Engineer: The target is an isochorismatase family protein from Actinomycetes, with this sequence: MISTQKALIVIDMQNGFINDQSRHVIPKVVELVERWEATGRPVVFTRYHNYPGSPFERLIHWSKMQHAPETEIVPKLQPHVARARAVLDKRIYSYFPSEGADIAA

The starting nanobody, numbered sequentially along its chain, is: QVQLQESGGGLVQAGGSLRLSCAASGRTISTSNMGWFRQAPGKEREFVATIRWIFRNRYYTDSVKGRFTISRDNAKNTVYLQMNSLKPDDTAVYYCAASRSGLGFGLLEEEYAYWGQGTQVTVSS

Structure prediction before any mutation:
């Protein structure tokens, strides 16, 4: 039986991507995830993992996001990661499933 | 469909500054990654800067770090490139570009579906 329920996709909410101009989104995403979970619908997280020889290294000599804690999802979301339908680890751009997905960032 | 128009290019002395603007029309770019690329005569087009929709991460090629700043004004549907401490090696046609989706990182040319016509920047010694 395939569910027709939409999933909430939380994109790259990782320590190494959050900065002074984006820190304010953390409590908003937590609230959204909590409301989504309350409806019984699934949540999926994505995580980017940089690596030696990546486009970041080759094109702009940026070597961050290769290791924890930079790669970890922000602490306020960790309880929700533990309950998530999936955590999708990616090293390059990936497309999201076309079925029933909403995107948070 | 998005149409992009660069402006603000011109001739400037080394050490000077210019501010490029990229006005978008036809569709909002508020959820797009926006980038600047440049092409000097006889060279391939190269990445200069990007501002990511997600988290507003900004990435710059090494030769412009500390001198160039990318920014966006979503209310005006416009992206800017502030270029300070210009050098003759910065001479190029500068292109504004917008991705179809803001979900990538904006570093690769193939991520960008919409391109402006370009504006010439010439830095004299």
């Amino acid at each position: 039986m395939i569910s027709t329920q939409k999933a909430l996709i939380v994109i790259d909410m990782q320590n190494g991507f959050i900065n002074d101009q984006s820190r304010h989104v953390i409590p908003k995403v937590v609230e959204l995830v909590e409301r989504w979970e309350a409806t019984g619908r699934p949540v999926v997280f994505t995580r980017y993992h940089n690596y030696p020889g990546s486009p970041f290294e080759r094109l702009i000599h940026w070597s961050k996001m290769q290791h924890a804690p930079e790669t970890e999802i922000v602490p306020k979301l960790q309880p929700h990661v533990a309950r998530a339908r999936a955590v999708l680890d990616k090293r390059i751009y990936s497309y999201f499933p076309s079925e029933g997905a909403d995107i948070a960032a | 469909q998005v149409q992009l128009q660069e402006s603000g290019g011109g001739l400037v002395q080394a050490g000077g500054s210019l501010r490029l603007s990229c006005a978008a029309s036809g569709r909002t770019i508020s959820t797009s990654n926006m980038g600047w690329f440049r092409q000097a005569p006889g060279k391939e087009r190269e990445f200069v800067a990007t501002i990511r929709w997600i988290f507003r991460n900004r990435y710059y090629t090494d030769s412009v770090k500390g001198r160039f700043t990318i920014s966006r004004d979503n209310a005006k549907n416009t992206v800017y490139l502030q270029m300070n401490s210009l050098k003759p090696d910065d001479t190029a046609v500068y292109y504004c570009a917008a991705s179809r989706s803001g979900l990538g990182f904006g570093l690769l040319e193939e991520e960008y579906a919409y391109w402006g016509q370009g504006t010439q920047v010439t830095v004299s010694s």

All structures and binding effects here are computed predictions rather than experimental measurements.

Is Y59I, in the binder's CDR2, a swap that gains affinity?

Analyst: No, predicted affinity falls sharply. The binder's Y59 rests against the target's helical residues F56 and I60, and with isoleucine no reliable bound arrangement emerges. A short, branched side chain probably cannot replace the ring's reach and flat surface. The starting design remains our template, the best so far.

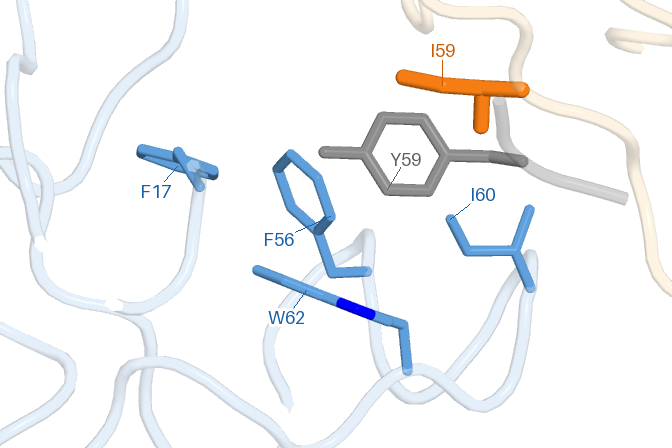
Y59I beside target F17, F56, I60 and W62, with the old side chain gray, the new one orange and target residues blue. Throughout, dashed lines are the polar contacts of just the one model drawn; the description keeps to bonds found in a majority of the models.

Engineer: Does G104S, in CDR3, strengthen or weaken binding?

Analyst: Neither; predicted binding stays about the same. The glycine only grazes target Y93, and serine finds no lasting contact, so this position seems to contribute little directly. The swap is not kept.

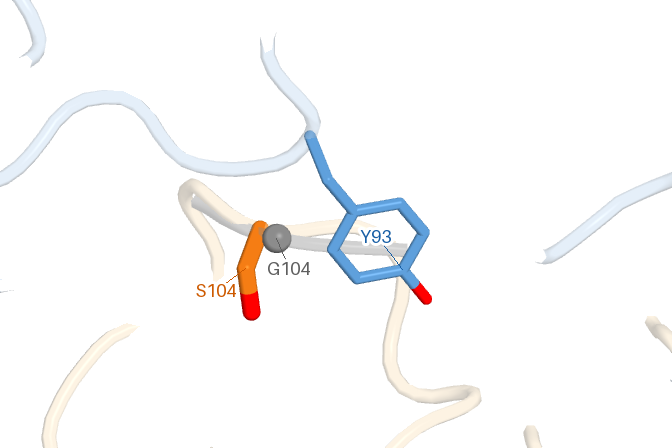
G104S beside target Y93.

Engineer: Does L108Y, also in CDR3, loosen the binder's hold?

Analyst: No, the modelled hold is essentially unaffected. Leucine lies against target P55 and Y93. Tyrosine keeps both, reaches target L59 and hydrogen-bonds to target R58, while binder L103 picks up target Y95. These extra contacts bring no evident benefit, and the template stays.

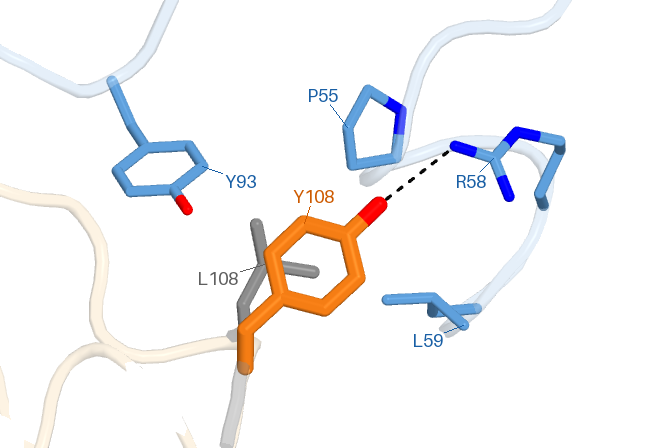
L108Y with target P55, R58, L59 and Y93.

Engineer: Is binding worse or better with R56G in CDR2 plus L103Y, G104S and L107V in CDR3?

Analyst: Much worse in the prediction, with no dependable placement on the target. In the template, binder L103 touches target F96 and I103, while binder L107 covers target F56 and I60 and makes a backbone hydrogen bond to target Y93. Binder R56 and G104 only skim the surface. G104S is neutral alone, which points to the other swaps or their combination. None is kept.

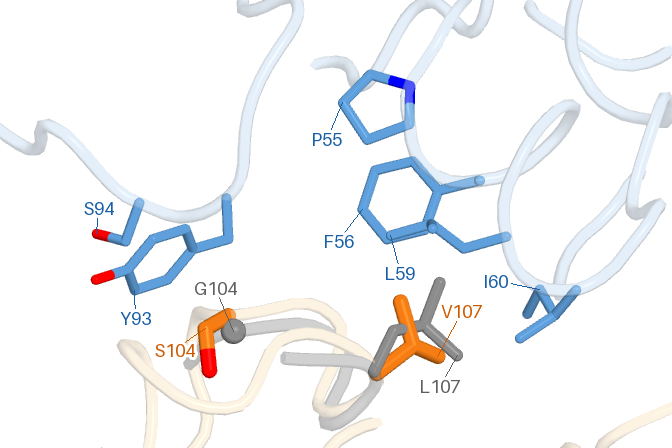
L107V and G104S with target P55, F56, L59, I60 and Y93.

Engineer: Rank the CDR2 set F55D, R56Y, R58S and Y59L against the template: which binds more strongly?

Analyst: The template, by a wide predicted margin, so it stays. Its F55 nestles among target D12, M13, F17, I18 and S22, its R58 hydrogen-bonds to target Q21, and its Y59 covers target F56 and I60. The variant cannot be placed with confidence. Losing both rings and putting a negative charge near target D12 could each hurt, but this step does not separate them.

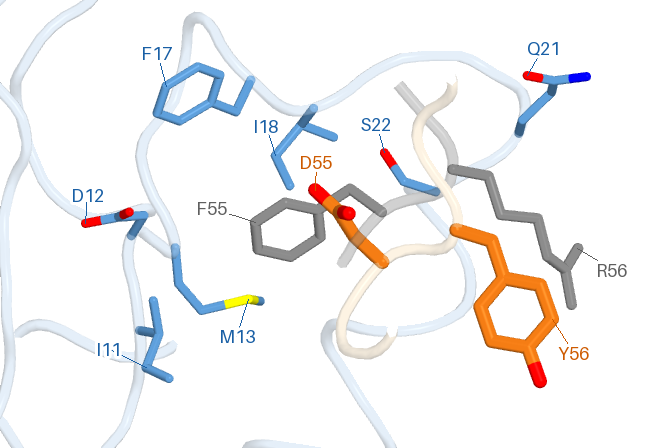
F55D and R56Y with target D12, M13, F17, I18, Q21 and S22.

Engineer: Is L103I in CDR3 favourable or unfavourable for binding?

Analyst: Neither; it is computed to be about neutral. The side chain keeps touching the target's own I103 and trades target F96 for I11. One hydrophobic contact apparently substitutes for another, and the template keeps leucine.

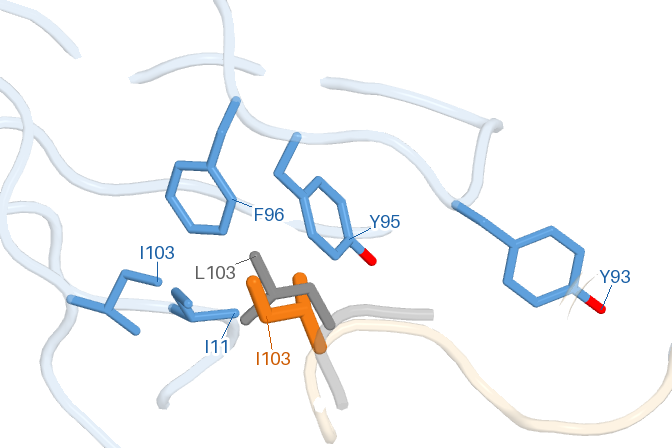
Binder swap L103I with target I11, Y95, F96 and I103.

Engineer: Does Y59W in CDR2 gain affinity?

Analyst: Yes, predicted affinity improves greatly. Tryptophan retains tyrosine's contacts with target F56 and I60 and extends to target F17 and W62. Binder N57 also settles against that F17. The larger indole ring probably fills this aromatic, hydrophobic patch more completely. This variant becomes the template.

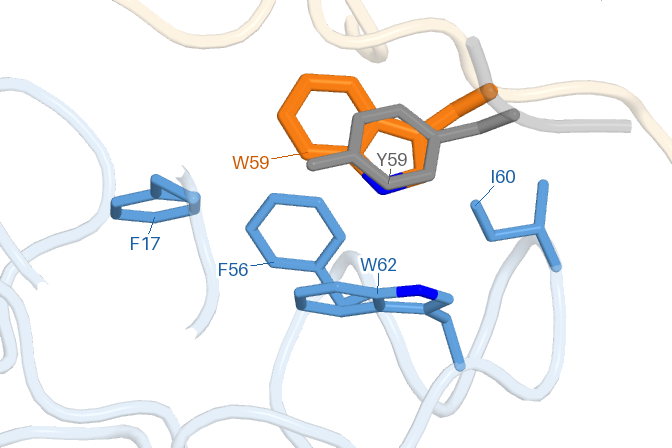
Y59W with target F17, F56, I60 and W62.

Engineer: Do F55N and W59Y in CDR2, with S101D and L103Y in CDR3, strengthen or weaken binding?

Analyst: They are predicted to weaken it severely, leaving no trustworthy complex. The step undoes the tryptophan gain, removes the binder's F55 ring from around target M13 and I18, and replaces a leucine lying against target Y95 and F96. Binder S101 has no stable contact to lose. The reversion probably contributes, though its share is unknown. The template is unchanged.

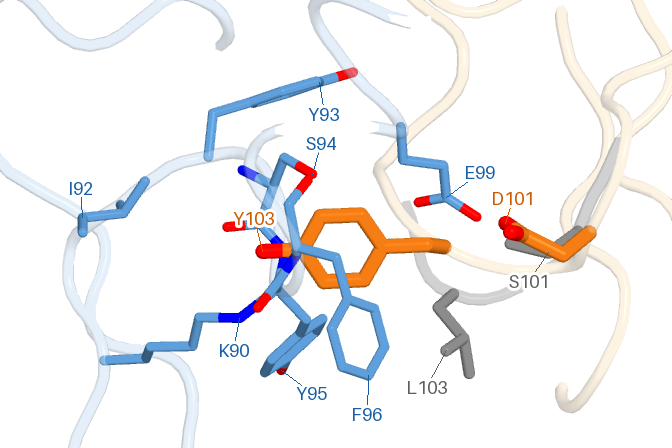
L103Y and S101D, overlaid on the template's pose, with target K90, Y93, Y95, F96 and E99.

Engineer: Do N57L and R58K in CDR2, with L103M and L107R in CDR3, reduce the hold?

Analyst: Yes, the expected hold is greatly reduced, and no convincing binding mode appears. In the template, N57 hydrogen-bonds to the backbone of target F17, and binder R58 to target Q21. Leucine's side chain cannot make the first bond, and arginine at binder position 107 brings charge where leucine meets target F56, I60 and Y93. Either could matter, but neither is isolated. All four are dropped.

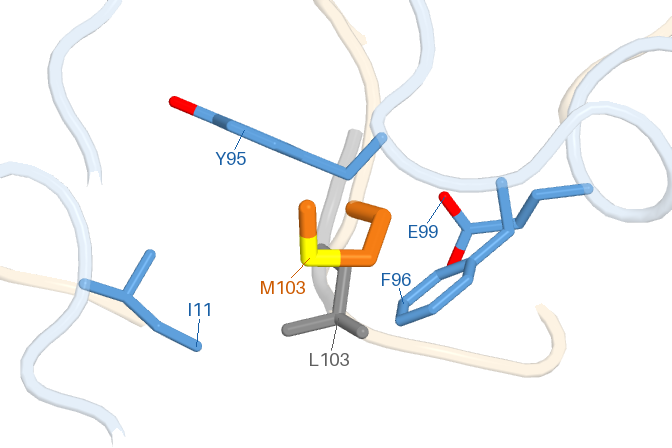
L103M, overlaid on the template's pose, with target I11, Y95, F96 and E99.

Engineer: Is binding worse or better with F55L in CDR2 plus L103M, L107V and E111D in CDR3?

Analyst: Better, as modelled. Binder position 103 moves from target Y95 and F96 to I11 and gains a backbone hydrogen bond to target K90. Binder V107 keeps target F56 and I60 and adds P55 and L59, but gives up target Y93, backbone bond included. Binder R52 now presses against target D12, and binder I54 shifts from target I11 to V25.

There are further losses. Binder L55 keeps only target S22 from phenylalanine's broad footprint, and D111 touches target Y93 without glutamate's hydrogen bond. Framework contacts with target I60 and H61 also thin out. The contacts do not clearly explain the net gain, and no single swap earns the credit. All four enter the template.

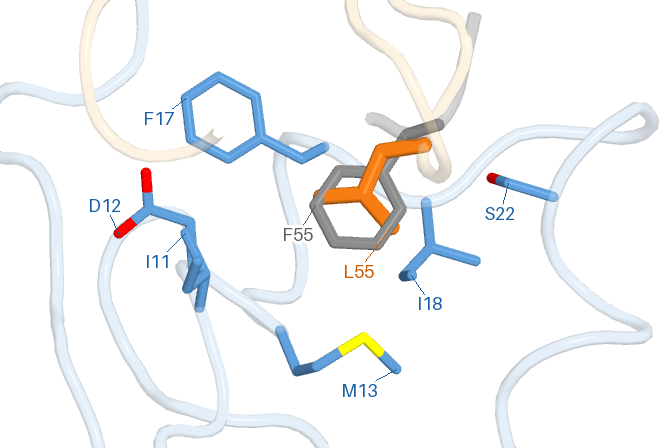
F55L with target D12, M13, F17, I18 and S22.

Engineer: Which binds more strongly, the template or a variant with R58F in CDR2 and S101D, M103S and F105L in CDR3?

Analyst: The template is predicted to be far stronger, and it stays. Binder F58 loses arginine's hydrogen bond to target Q21, and D101, like the serine, has no steady partner. Binder S103 leaves target I11, though it keeps the bond to target K90 and adds S94 and F96. Binder L105 retains target Y48 and F56 and adds Y93. Meanwhile binder V107 comes away from target P55, L59 and I60, a loss of hydrophobic cover that may help explain the drop.

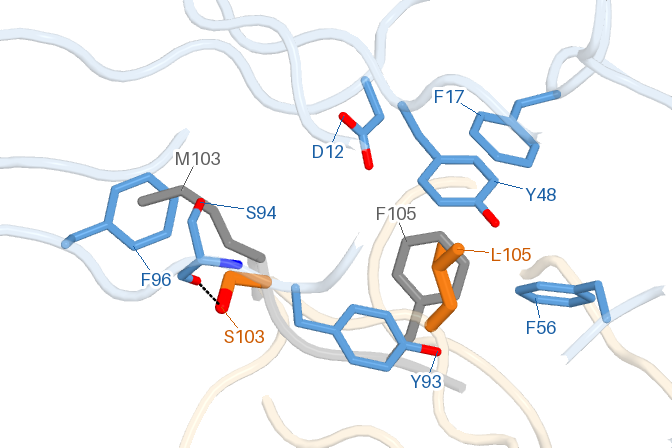
M103S and F105L with target Y48, F56, Y93, S94 and F96.

Engineer: Is the CDR3 set F105Y, G106T, V107I and L108F favourable or unfavourable?

Analyst: Strongly unfavourable by prediction, with no reliable fit to inspect. In the template, this stretch lies across target Y48, P55, F56, L59 and I60. Every swap adds bulk, and replacing glycine also restricts the backbone, so the loop may no longer sit well there. The set is discarded.

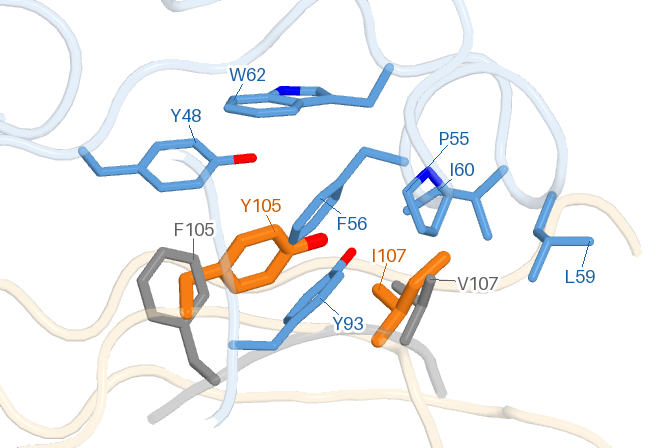
F105Y and V107I, overlaid on the template's pose, with target Y48, P55, F56, L59 and I60.

Engineer: Do L55F, R58P and W59Y in CDR2, with M103Y in CDR3, gain affinity?

Analyst: No, computed affinity drops steeply, and the binder's placement becomes uncertain. Proline cannot supply arginine's hydrogen bond to target Q21 and may distort the backbone. The step also gives up the tryptophan reaching target F17 and the methionine against target I11. The cause cannot be narrowed to one swap, and the template stands.

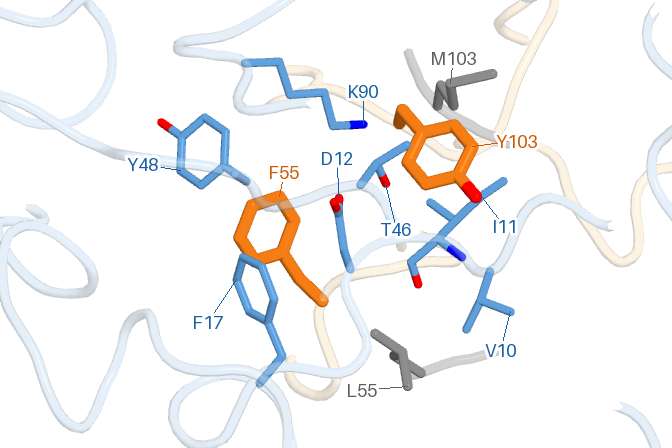
L55F and M103Y, overlaid on the template's pose, with target I11, D12, F17 and K90.

Engineer: Do L55F, W59Y and M103Y strengthen or weaken binding when joined by V107I instead?

Analyst: They are predicted to weaken it greatly. Binder F55 regains its broad footprint and its backbone bond to target N19, and binder Y103 still touches target I11. However, binder Y59 lacks tryptophan's contact with target F17, I107 trades target L59 and I60 for Y93, and binder L108 leaves target P55. Restoring phenylalanine's contacts does not rescue this combination, which fares badly even without the proline. The template stays.

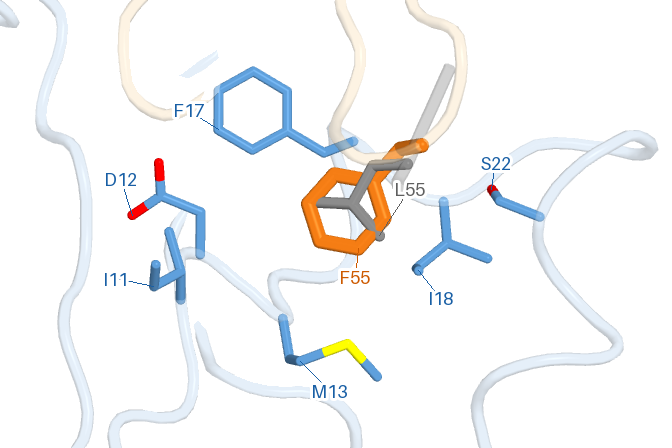
L55F with target D12, M13, F17, I18 and S22.

Engineer: Does W59L alone reduce the binder's hold?

Analyst: Yes, the predicted hold is much weaker. Tryptophan spans target F17, F56, I60 and W62, whereas the leucine variant has no credible docked position. Together with Y59I, this suggests that hydrophobicity alone is insufficient and the patch needs a broad aromatic ring. The template keeps W59.

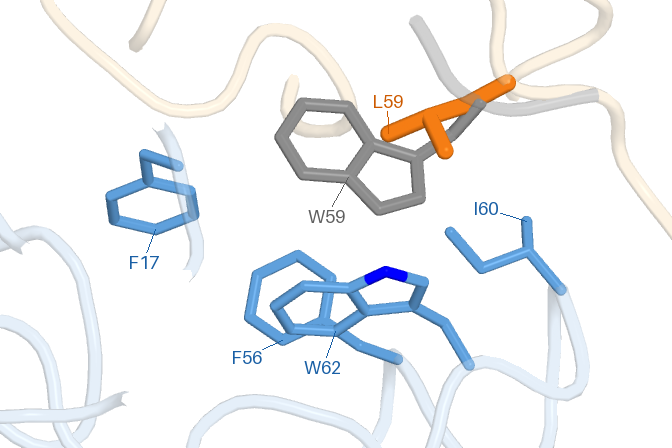
W59L with target F17, F56, I60 and W62.

Engineer: Is binding worse or better with L55W and N57V in CDR2 plus F105Q and D111E in CDR3?

Analyst: Far worse, as computed, with no well-defined complex. Valine cannot make asparagine's side-chain bond to the backbone of target F17, and glutamine puts a polar group where a ring meets target Y48 and F56. Tryptophan might crowd the area around target S22, while D111E restores the original residue beside target Y93. These effects cannot be separated, and none of the swaps is kept.

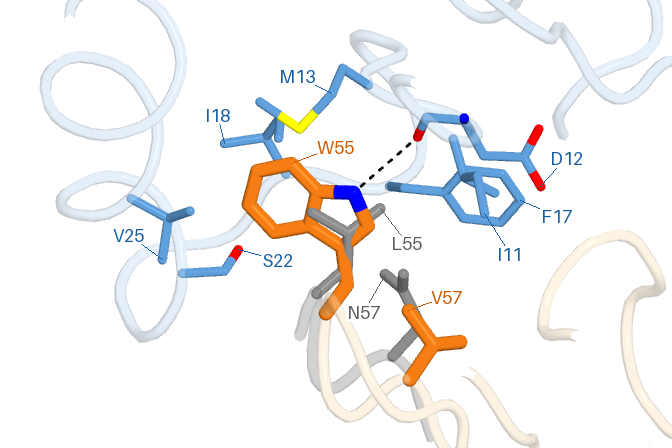
L55W and N57V with target F17, I18, S22 and V25.

Engineer: Which design comes out best overall?

Analyst: The one carrying F55L, Y59W, L103M, L107V and E111D, predicted to bind far better than the start, with a confidently modelled interface: QVQLQESGGGLVQAGGSLRLSCAASGRTISTSNMGWFRQAPGKEREFVATIRWILRNRWYTDSVKGRFTISRDNAKNTVYLQMNSLKPDDTAVYYCAASRSGMGFGVLEEDYAYWGQGTQVTVSS

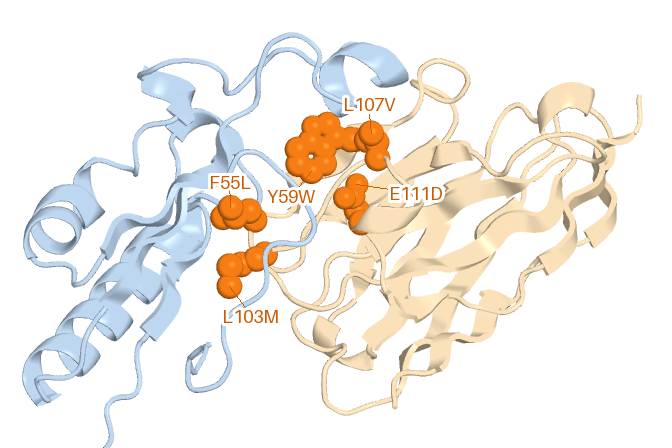
The whole final complex, with the target pale blue, the binder pale orange and side chains that differ from the start as orange spheres.

Engineer: What does this target want from a binder?

Analyst: Most clearly, the predictions favour a large aromatic side chain at binder position 59, where tryptophan spans target F17, F56, I60 and W62. Around it, the favoured design has hydrophobic side chains: framework F47 on target I60, F105 on target Y48 and F56, and V107 and L108 along the helix containing target P55. Leucine at binder position 55, methionine at 103, valine at 107 and aspartate at 111 are supported only as a group.

That design also keeps polar links from binder R52 to target D12, a salt bridge, and from binder N57, R58 and D62 to the target's F17 backbone, Q21 and H61 respectively, though none is tested alone. Binder positions 103, 104 and 108 each tolerate a single swap in the starting design without benefit.

The predictions argue against aliphatic residues at binder position 59. Less certainly, because the evidence comes from combined swaps, they disfavour polar or charged side chains at 55, 105 and 107, tyrosine at 103, and added bulk throughout 105 to 108. Extra contacts alone do not ensure stronger predicted binding; what seems to count most is how well the binder fits the hydrophobic patch around target F56 and I60.